# Designing an antibody Fv against a Phytophthora START-like domain

Target, a START-like domain from Phytophthora: MKLENEVAMLYLDSVSQFPVGSSSKVSMSIKTKRNSVHGDSVEMLSTTPLPCPVDSAAQLVWKDLTTNLSFAQCQKGRQPNSYVKNWVIILEGALENKQIKGVQFLRKYEEPNRVVIVKSGIITLPNDGLQFRDQCWMTITRSDTSPNASVVQGCGRIFLDSYGTNSGSESECFARNTAALKSLGYKLREKAQLLQNRLIDGADS

Starting binder, an antibody Fv: VH: QVQLQQSRAELARPGASVKMSCKASGYNFDMDKIQWVKQRPGQALEWIGYIITDDGMTKNNQKFKDKATLTADKSSSTAYMQLSSLTSDDSAVYYCARSLMQYDYWGQGTTLTVSS VL: DIVLTQSPAILSVTPGDSVSLSCRASQSVLFLLHWYQQRSHESPRLLITYASQRASGIPSRFSGNGSGTDFTLNINSVETEDFGMYFCQQTYSVNKTFGGGTKLEIK

The site has a helical face running from Lys182 to Asp201, strand residues such as Ile30, Ile90 and Glu92, and loops around Phe71 and Gly93. Initially the heavy chain covers the helical face, while the light chain touches Phe71 and Ile90.

Binder residues are prefixed H: (heavy) or L: (light), and target residues have no prefix. Numbering is sequential along each chain and follows no antibody scheme. Each design is made from, and compared with, the best so far, called the parent. All structures and outcomes here are computed predictions, unverified by experiment.

## Design 1

How would binding shift with H:Arg98→Ser and H:Gln102→Tyr?

It is predicted to weaken. In the parent, these CDR-H3 residues face the helix, with H:Arg98 grazing Gln193 and H:Gln102 resting against Arg198. The new design cannot be placed reliably on the target, so contacts cannot show whether the lost charge or the bulkier ring matters.

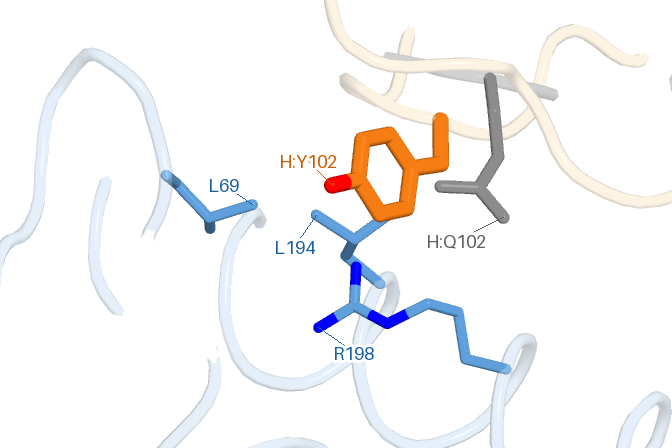
H:Gln102→Tyr beside Leu69, Leu194 and Arg198, with the old side chain gray, the new one orange and target residues blue. In every panel, a dashed line is a polar contact in that particular model; some don't hold up in repeat predictions, and the text doesn't count them.

## Design 2

Is the version with H:Ser99→Gln and L:Leu32→Gln a better binder than the parent?

Yes, it is predicted to be far better, and it becomes the parent. Position H:99 in CDR-H3 has no lasting target contact before or after, and L:Gln32 in CDR-L1 lies against Ile90 as the leucine did.

The gains appear elsewhere: H:Tyr50 meets Glu92, H:Lys59 hydrogen-bonds to the Gly93 backbone, and L:Leu30 reaches Gln99. The pair may help the loops settle, but neither change can be credited alone.

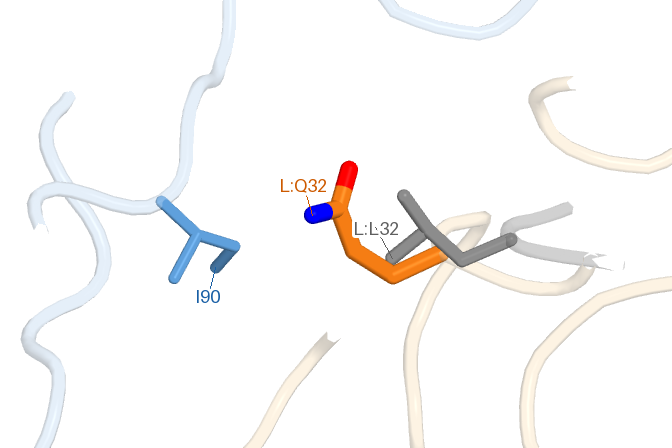
L:Leu32→Gln beside Ile90.

## Design 3

Is there reason to worry about H:Lys33→Phe with L:Phe31→Asn?

Yes, predicted binding worsens sharply. The parent's H:Lys33, in CDR-H1, forms salt bridges with Glu92 and Glu190, and L:Phe31, in CDR-L1, sits against Ser70. No dependable pose emerges for the new design. Phenylalanine cannot pair with acids and asparagine offers less packing surface, so either could contribute.

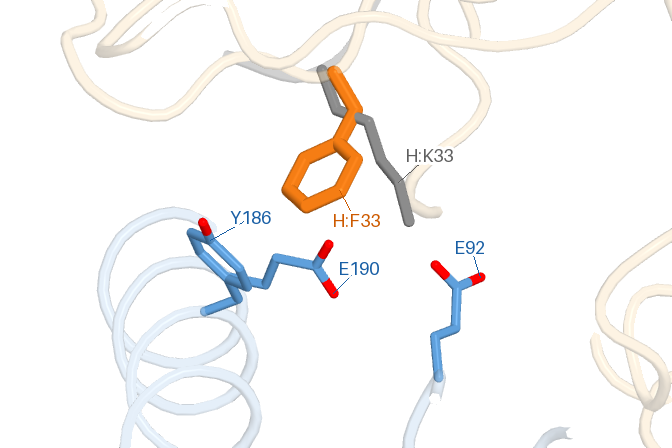
H:Lys33→Phe laid onto the parent's pose, with Glu92, Tyr186 and Glu190.

## Design 4

Is it true that L:Phe31→Asn and L:Ser52→Asn would leave binding unaffected?

No, it is expected to drop steeply. L:Phe31 packs against Ser70 and L:Ser52, in CDR-L2, brushes it, but neither asparagine holds a target contact. The binder shifts, gaining hydrogen bonds from H:Asn28 but losing the contacts with Glu92 and Gly93 made by H:Tyr50 and H:Lys59. It also brings H:Arg98 near the like-charged Arg189. The change shared with design 3 casts suspicion on losing the ring.

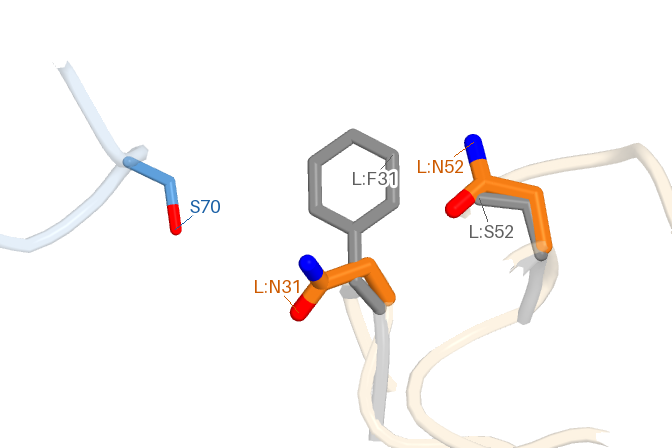
L:Phe31→Asn and L:Ser52→Asn near Ser70, with the parent laid onto the new pose.

## Design 5

Does combining H:Lys33→Phe with H:Tyr103→Phe impair binding?

Yes, binding is predicted to suffer. H:Phe33 gives up both salt bridges and leans on Tyr186. In CDR-H3, H:Tyr103 lies along Leu194, Asn197, Arg198 and Asp201, hydrogen-bonding to the last. Phenylalanine lacks the hydroxyl and, in a shifted pose, keeps none of these contacts. A new salt bridge from H:Asp32 to Arg189 apparently cannot compensate.

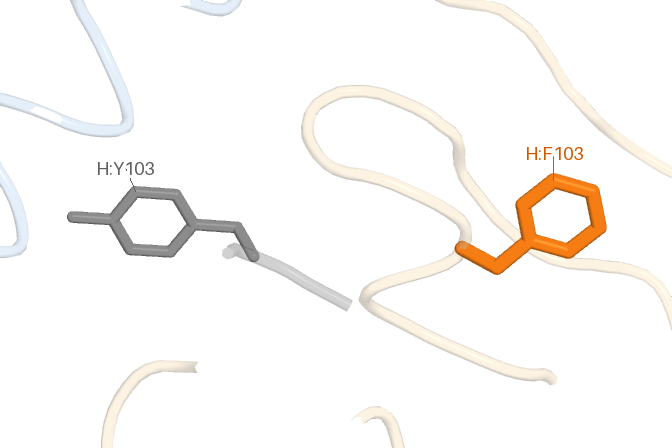
H:Tyr103→Phe with the parent laid onto the new pose, where no target residue is close enough to draw.

## Design 6

What would H:Ile52→Leu and L:Leu30→Asp do to binding?

It would probably stay about the same, and the parent is kept. In CDR-H2, leucine covers Tyr186 as the similarly hydrophobic isoleucine does. In CDR-L1, L:Asp30 loses the contact with Gln99. The pose moves, trading the H:Lys33–Glu190 bridge and the H:Tyr50–Glu92 contacts for hydrogen bonds from H:Asn28 to Met28 and Arg189. These may roughly cancel.

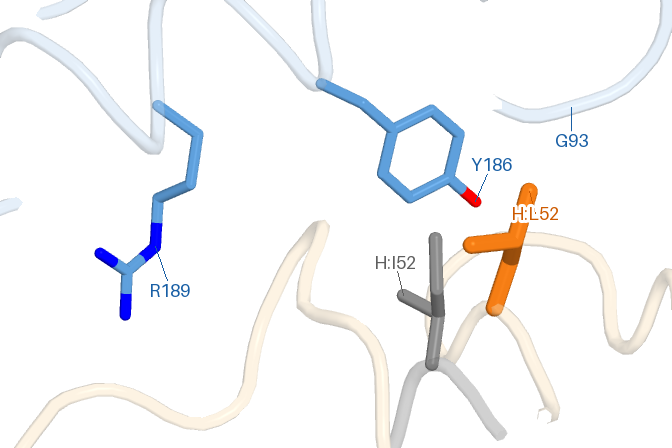
H:Ile52→Leu with Gly93, Tyr186 and Arg189.

## Design 7

Do L:Leu30→Ser and L:Gln53→Met make a better binder than the parent?

No, the model favors the parent. The small serine loses Gln99, while position L:53 in CDR-L2 switches from Leu69 to Phe71. Methionine suits an aromatic neighbor, but the H:Lys33–Glu190 bridge and the H:Lys59–Gly93 hydrogen bond disappear. Design 6 also loses the Gln99 contact without a net cost, so that loss is a doubtful explanation.

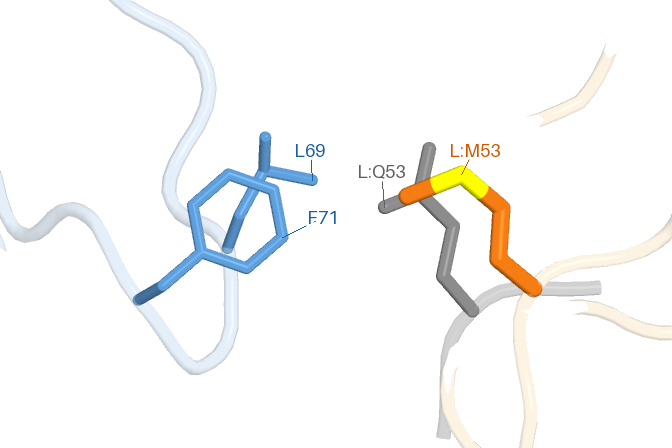
L:Gln53→Met with Leu69 and Phe71.

## Design 8

Should H:Met31→Phe with L:Gln32→Val cause concern?

Yes, binding is predicted to worsen. H:Met31, in CDR-H1, reaches Met28, Ile30 and Arg189. Phenylalanine keeps Arg189 but exchanges the other two for Tyr186, perhaps because a rigid ring cannot follow methionine's path. The shorter L:Val32 only skims Ile90, and the light chain also loses contacts with Ser70 and its L:Lys96–Glu92 salt bridge.

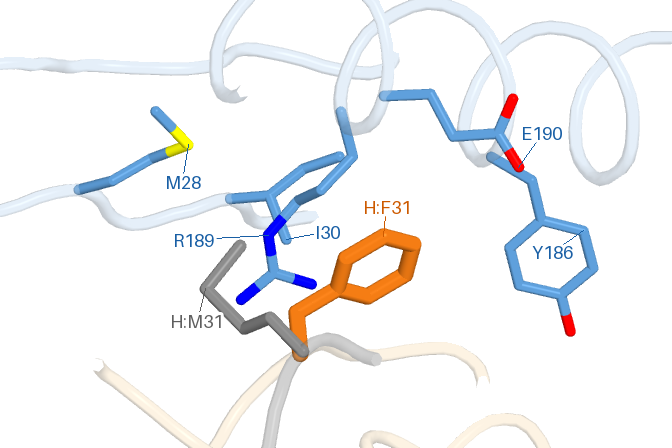
H:Met31→Phe with Met28, Ile30, Tyr186, Arg189 and Glu190.

## Design 9

Would binding be unaffected by H:Met101→Gly and H:Tyr103→Leu?

No, predicted binding falls a long way. In the parent's CDR-H3, H:Met101 touches Phe71 and Leu194, and H:Tyr103 lines the helix. Glycine has no side chain, and leucine cannot supply tyrosine's hydrogen bond to Asp201. The model finds no reliable placement, leaving each change's share uncertain.

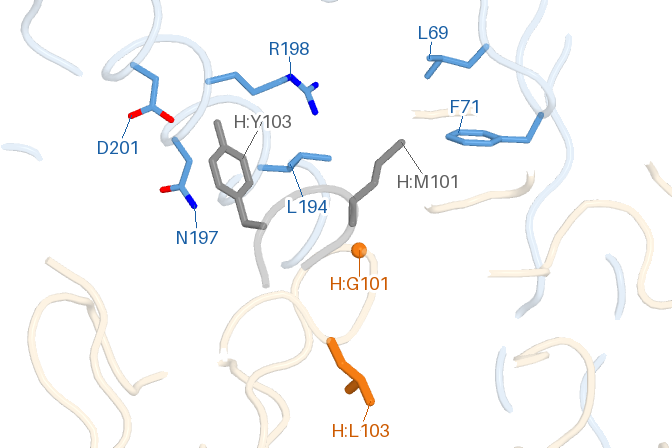
H:Tyr103→Leu and H:Met101→Gly laid onto the parent's pose, with Phe71, Leu194, Asn197, Arg198 and Asp201.

## Design 10

Do H:Met101→Gly and L:Ser52→Asn impair binding?

No, they are predicted to improve it, and this design becomes the parent. H:Gly101 loses Phe71 and only grazes Leu194, L:Asn52 brushes Ser70 as serine did, and H:Lys33 lets go of Glu92. The contacts do not explain the gain.

Both changes appear earlier in much poorer designs, which suggests that their partners there, L:Phe31→Asn and H:Tyr103→Leu, did the damage.

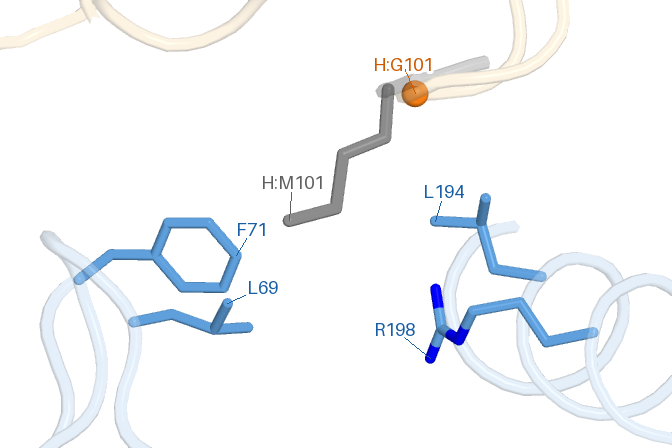
H:Met101→Gly with Leu69, Phe71, Leu194 and Arg198.

## Design 11

How would binding respond to H:Lys33→Phe and H:Ile52→Asp?

It would likely weaken. H:Phe33 again moves to Tyr186, giving up the Glu190 bridge. H:Asp52 keeps its packing against Tyr186, adds a hydrogen bond to it and forms a salt bridge with Lys182. These additions may not repay the cost of stripping water from an aspartate and taking the lysine away from an acidic patch.

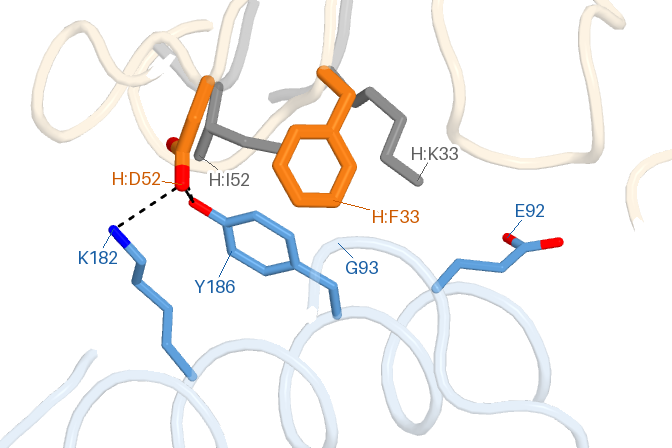
H:Ile52→Asp and H:Lys33→Phe with Glu92, Gly93, Lys182 and Tyr186, the parent laid onto the new pose.

## Design 12

Does the version with H:Ile52→Asp and L:Phe31→Asn bind better than the parent?

No, it is modelled as a far poorer binder. H:Asp52 again touches and hydrogen-bonds to Tyr186, this time without the Lys182 bridge. L:Phe31 spans Ser70, Phe71 and Val88 in this parent, whereas asparagine keeps only Phe71. The H:Lys33–Glu190 bridge also goes. All three designs with L:Asn31 fare much worse, suggesting that this largely hydrophobic patch prefers the ring.

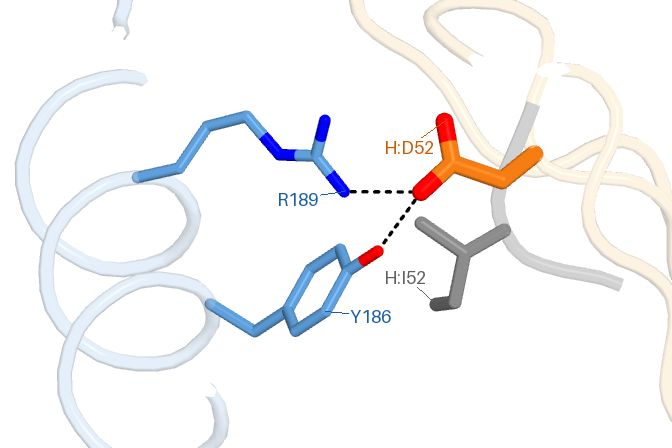
H:Ile52→Asp with Tyr186 and Arg189.

## Design 13

Is it risky to combine H:Asp32→Gly and H:Asp55→Ile?

Yes, a large loss of binding is predicted. Position H:32 in CDR-H1 has no stable target contact either way, though glycine could loosen the loop. H:Asp55, in CDR-H2, pairs with Lys182 and hydrogen-bonds to Tyr186. Isoleucine can do neither and simply rests on Tyr186. The lost polar pairing is a plausible cause, though contacts with Ile30 and Arg198 also vanish.

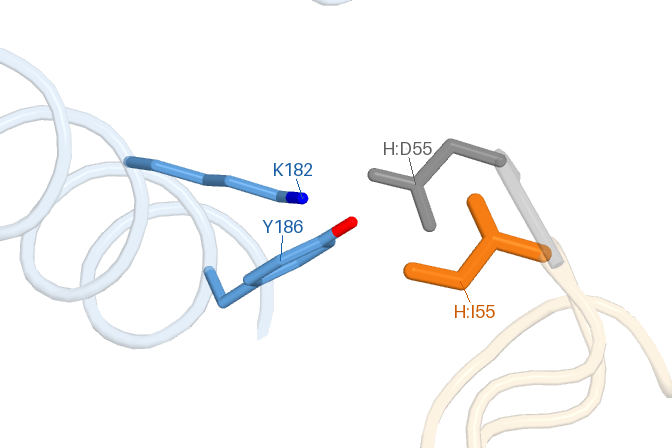
H:Asp55→Ile with Lys182 and Tyr186.

## Design 14

Is it true that H:Met31→Phe and H:Gln99→Thr would make no difference to binding?

No, computed binding drops markedly. As in design 8, H:Phe31 keeps Arg189 but loses Ile30. Neither residue at H:99 holds a target contact, so any effect there is probably indirect. H:Lys33 switches from Glu190 to Glu92, and H:Gln102 leaves Arg198. The repeated loss of Ile30 hints that methionine fits better.

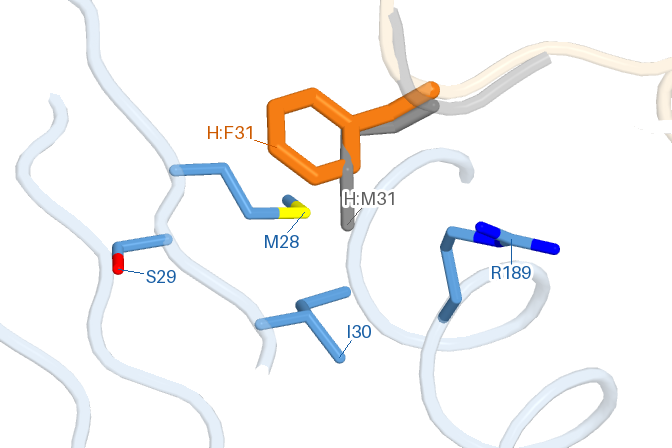
H:Met31→Phe with Met28, Ser29, Ile30 and Arg189.

## Design 15

Does pairing H:Tyr103→His with L:Thr91→Arg impair binding?

Yes, severely, according to the model. Histidine is aromatic but shorter than tyrosine, and may not span Leu194 to Asp201. In CDR-L3, L:Thr91 just touches Asn97, and arginine adds bulk and charge there. With no trustworthy pose for this design, both explanations remain tentative.

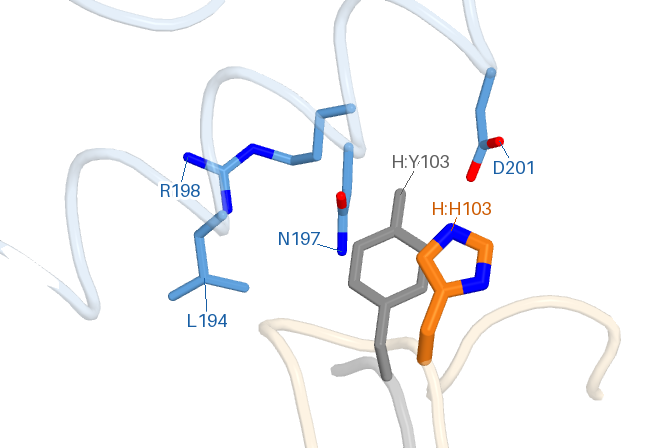
H:Tyr103→His laid onto the parent's pose, with Leu194, Asn197, Arg198 and Asp201.

## Design 16

How would binding shift with H:Tyr103→Val and L:Lys96→Ile?

It is predicted to weaken greatly. The small valine loses all of tyrosine's contacts along the helix. In CDR-L3, isoleucine cannot replace the salt bridge from L:Lys96 to Glu92 and keeps no target contact. H:Lys33 takes up Glu92 but abandons Glu190. Either lost anchor could account for the decline.

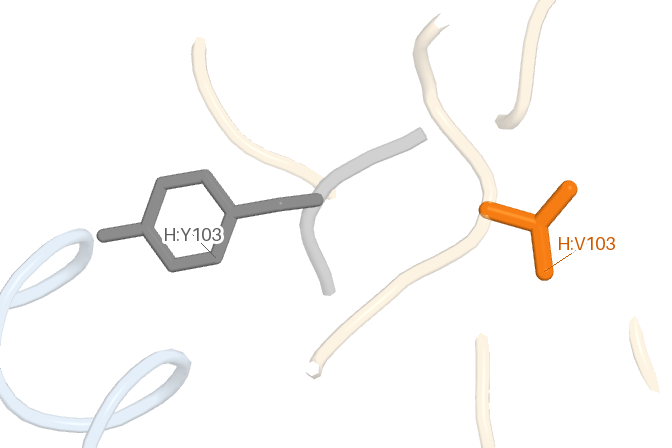
H:Tyr103→Val with the parent laid onto the new pose, where no target residue is near enough to draw.

## The best design

Design 10 is the best overall, with a confidently modelled interface and far better predicted binding than the start. It carries H:Ser99→Gln, H:Met101→Gly, L:Leu32→Gln and L:Ser52→Asn.

Final sequence: VH: QVQLQQSRAELARPGASVKMSCKASGYNFDMDKIQWVKQRPGQALEWIGYIITDDGMTKNNQKFKDKATLTADKSSSTAYMQLSSLTSDDSAVYYCARQLGQYDYWGQGTTLTVSS VL: DIVLTQSPAILSVTPGDSVSLSCRASQSVLFQLHWYQQRSHESPRLLITYANQRASGIPSRFSGNGSGTDFTLNINSVETEDFGMYFCQQTYSVNKTFGGGTKLEIK

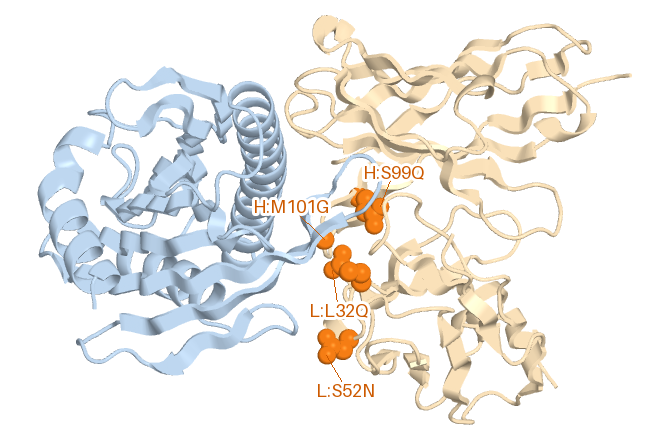
The final complex, with the target pale blue, the binder pale orange and side chains that differ from the start as orange spheres.

## What this target wants

Every design changes two residues, so single-position preferences are inferences. Along the helical face, the predictions favor tyrosine at H:103, whose ring covers Leu194 to Asp201 and whose hydroxyl can bond to Asp201. They favor aspartate at H:55 for Lys182 and Tyr186, an aliphatic residue at H:52 against Tyr186, and flexible methionine at H:31 between Ile30 and Arg189. H:Leu100 and H:Gln102 add packing along the same face.

The acidic Glu190 and Glu92 are best met by lysines at H:33 and L:96, with H:Tyr50 also engaging Glu92. The Ser70, Phe71 and Val88 patch favors phenylalanine at L:31. The two glutamines at H:99 and L:32 are favored as a pair, as are H:Gly101 and L:Asn52, although they add no contacts of their own.

The predictions argue against replacing H:Tyr103, even with another aromatic, against asparagine at L:31, and against phenylalanine at H:31 or H:33. They also disfavor exchanging the charged H:Asp55 or L:Lys96 for a hydrophobic residue, or placing aspartate at H:52 despite the polar contacts it gains.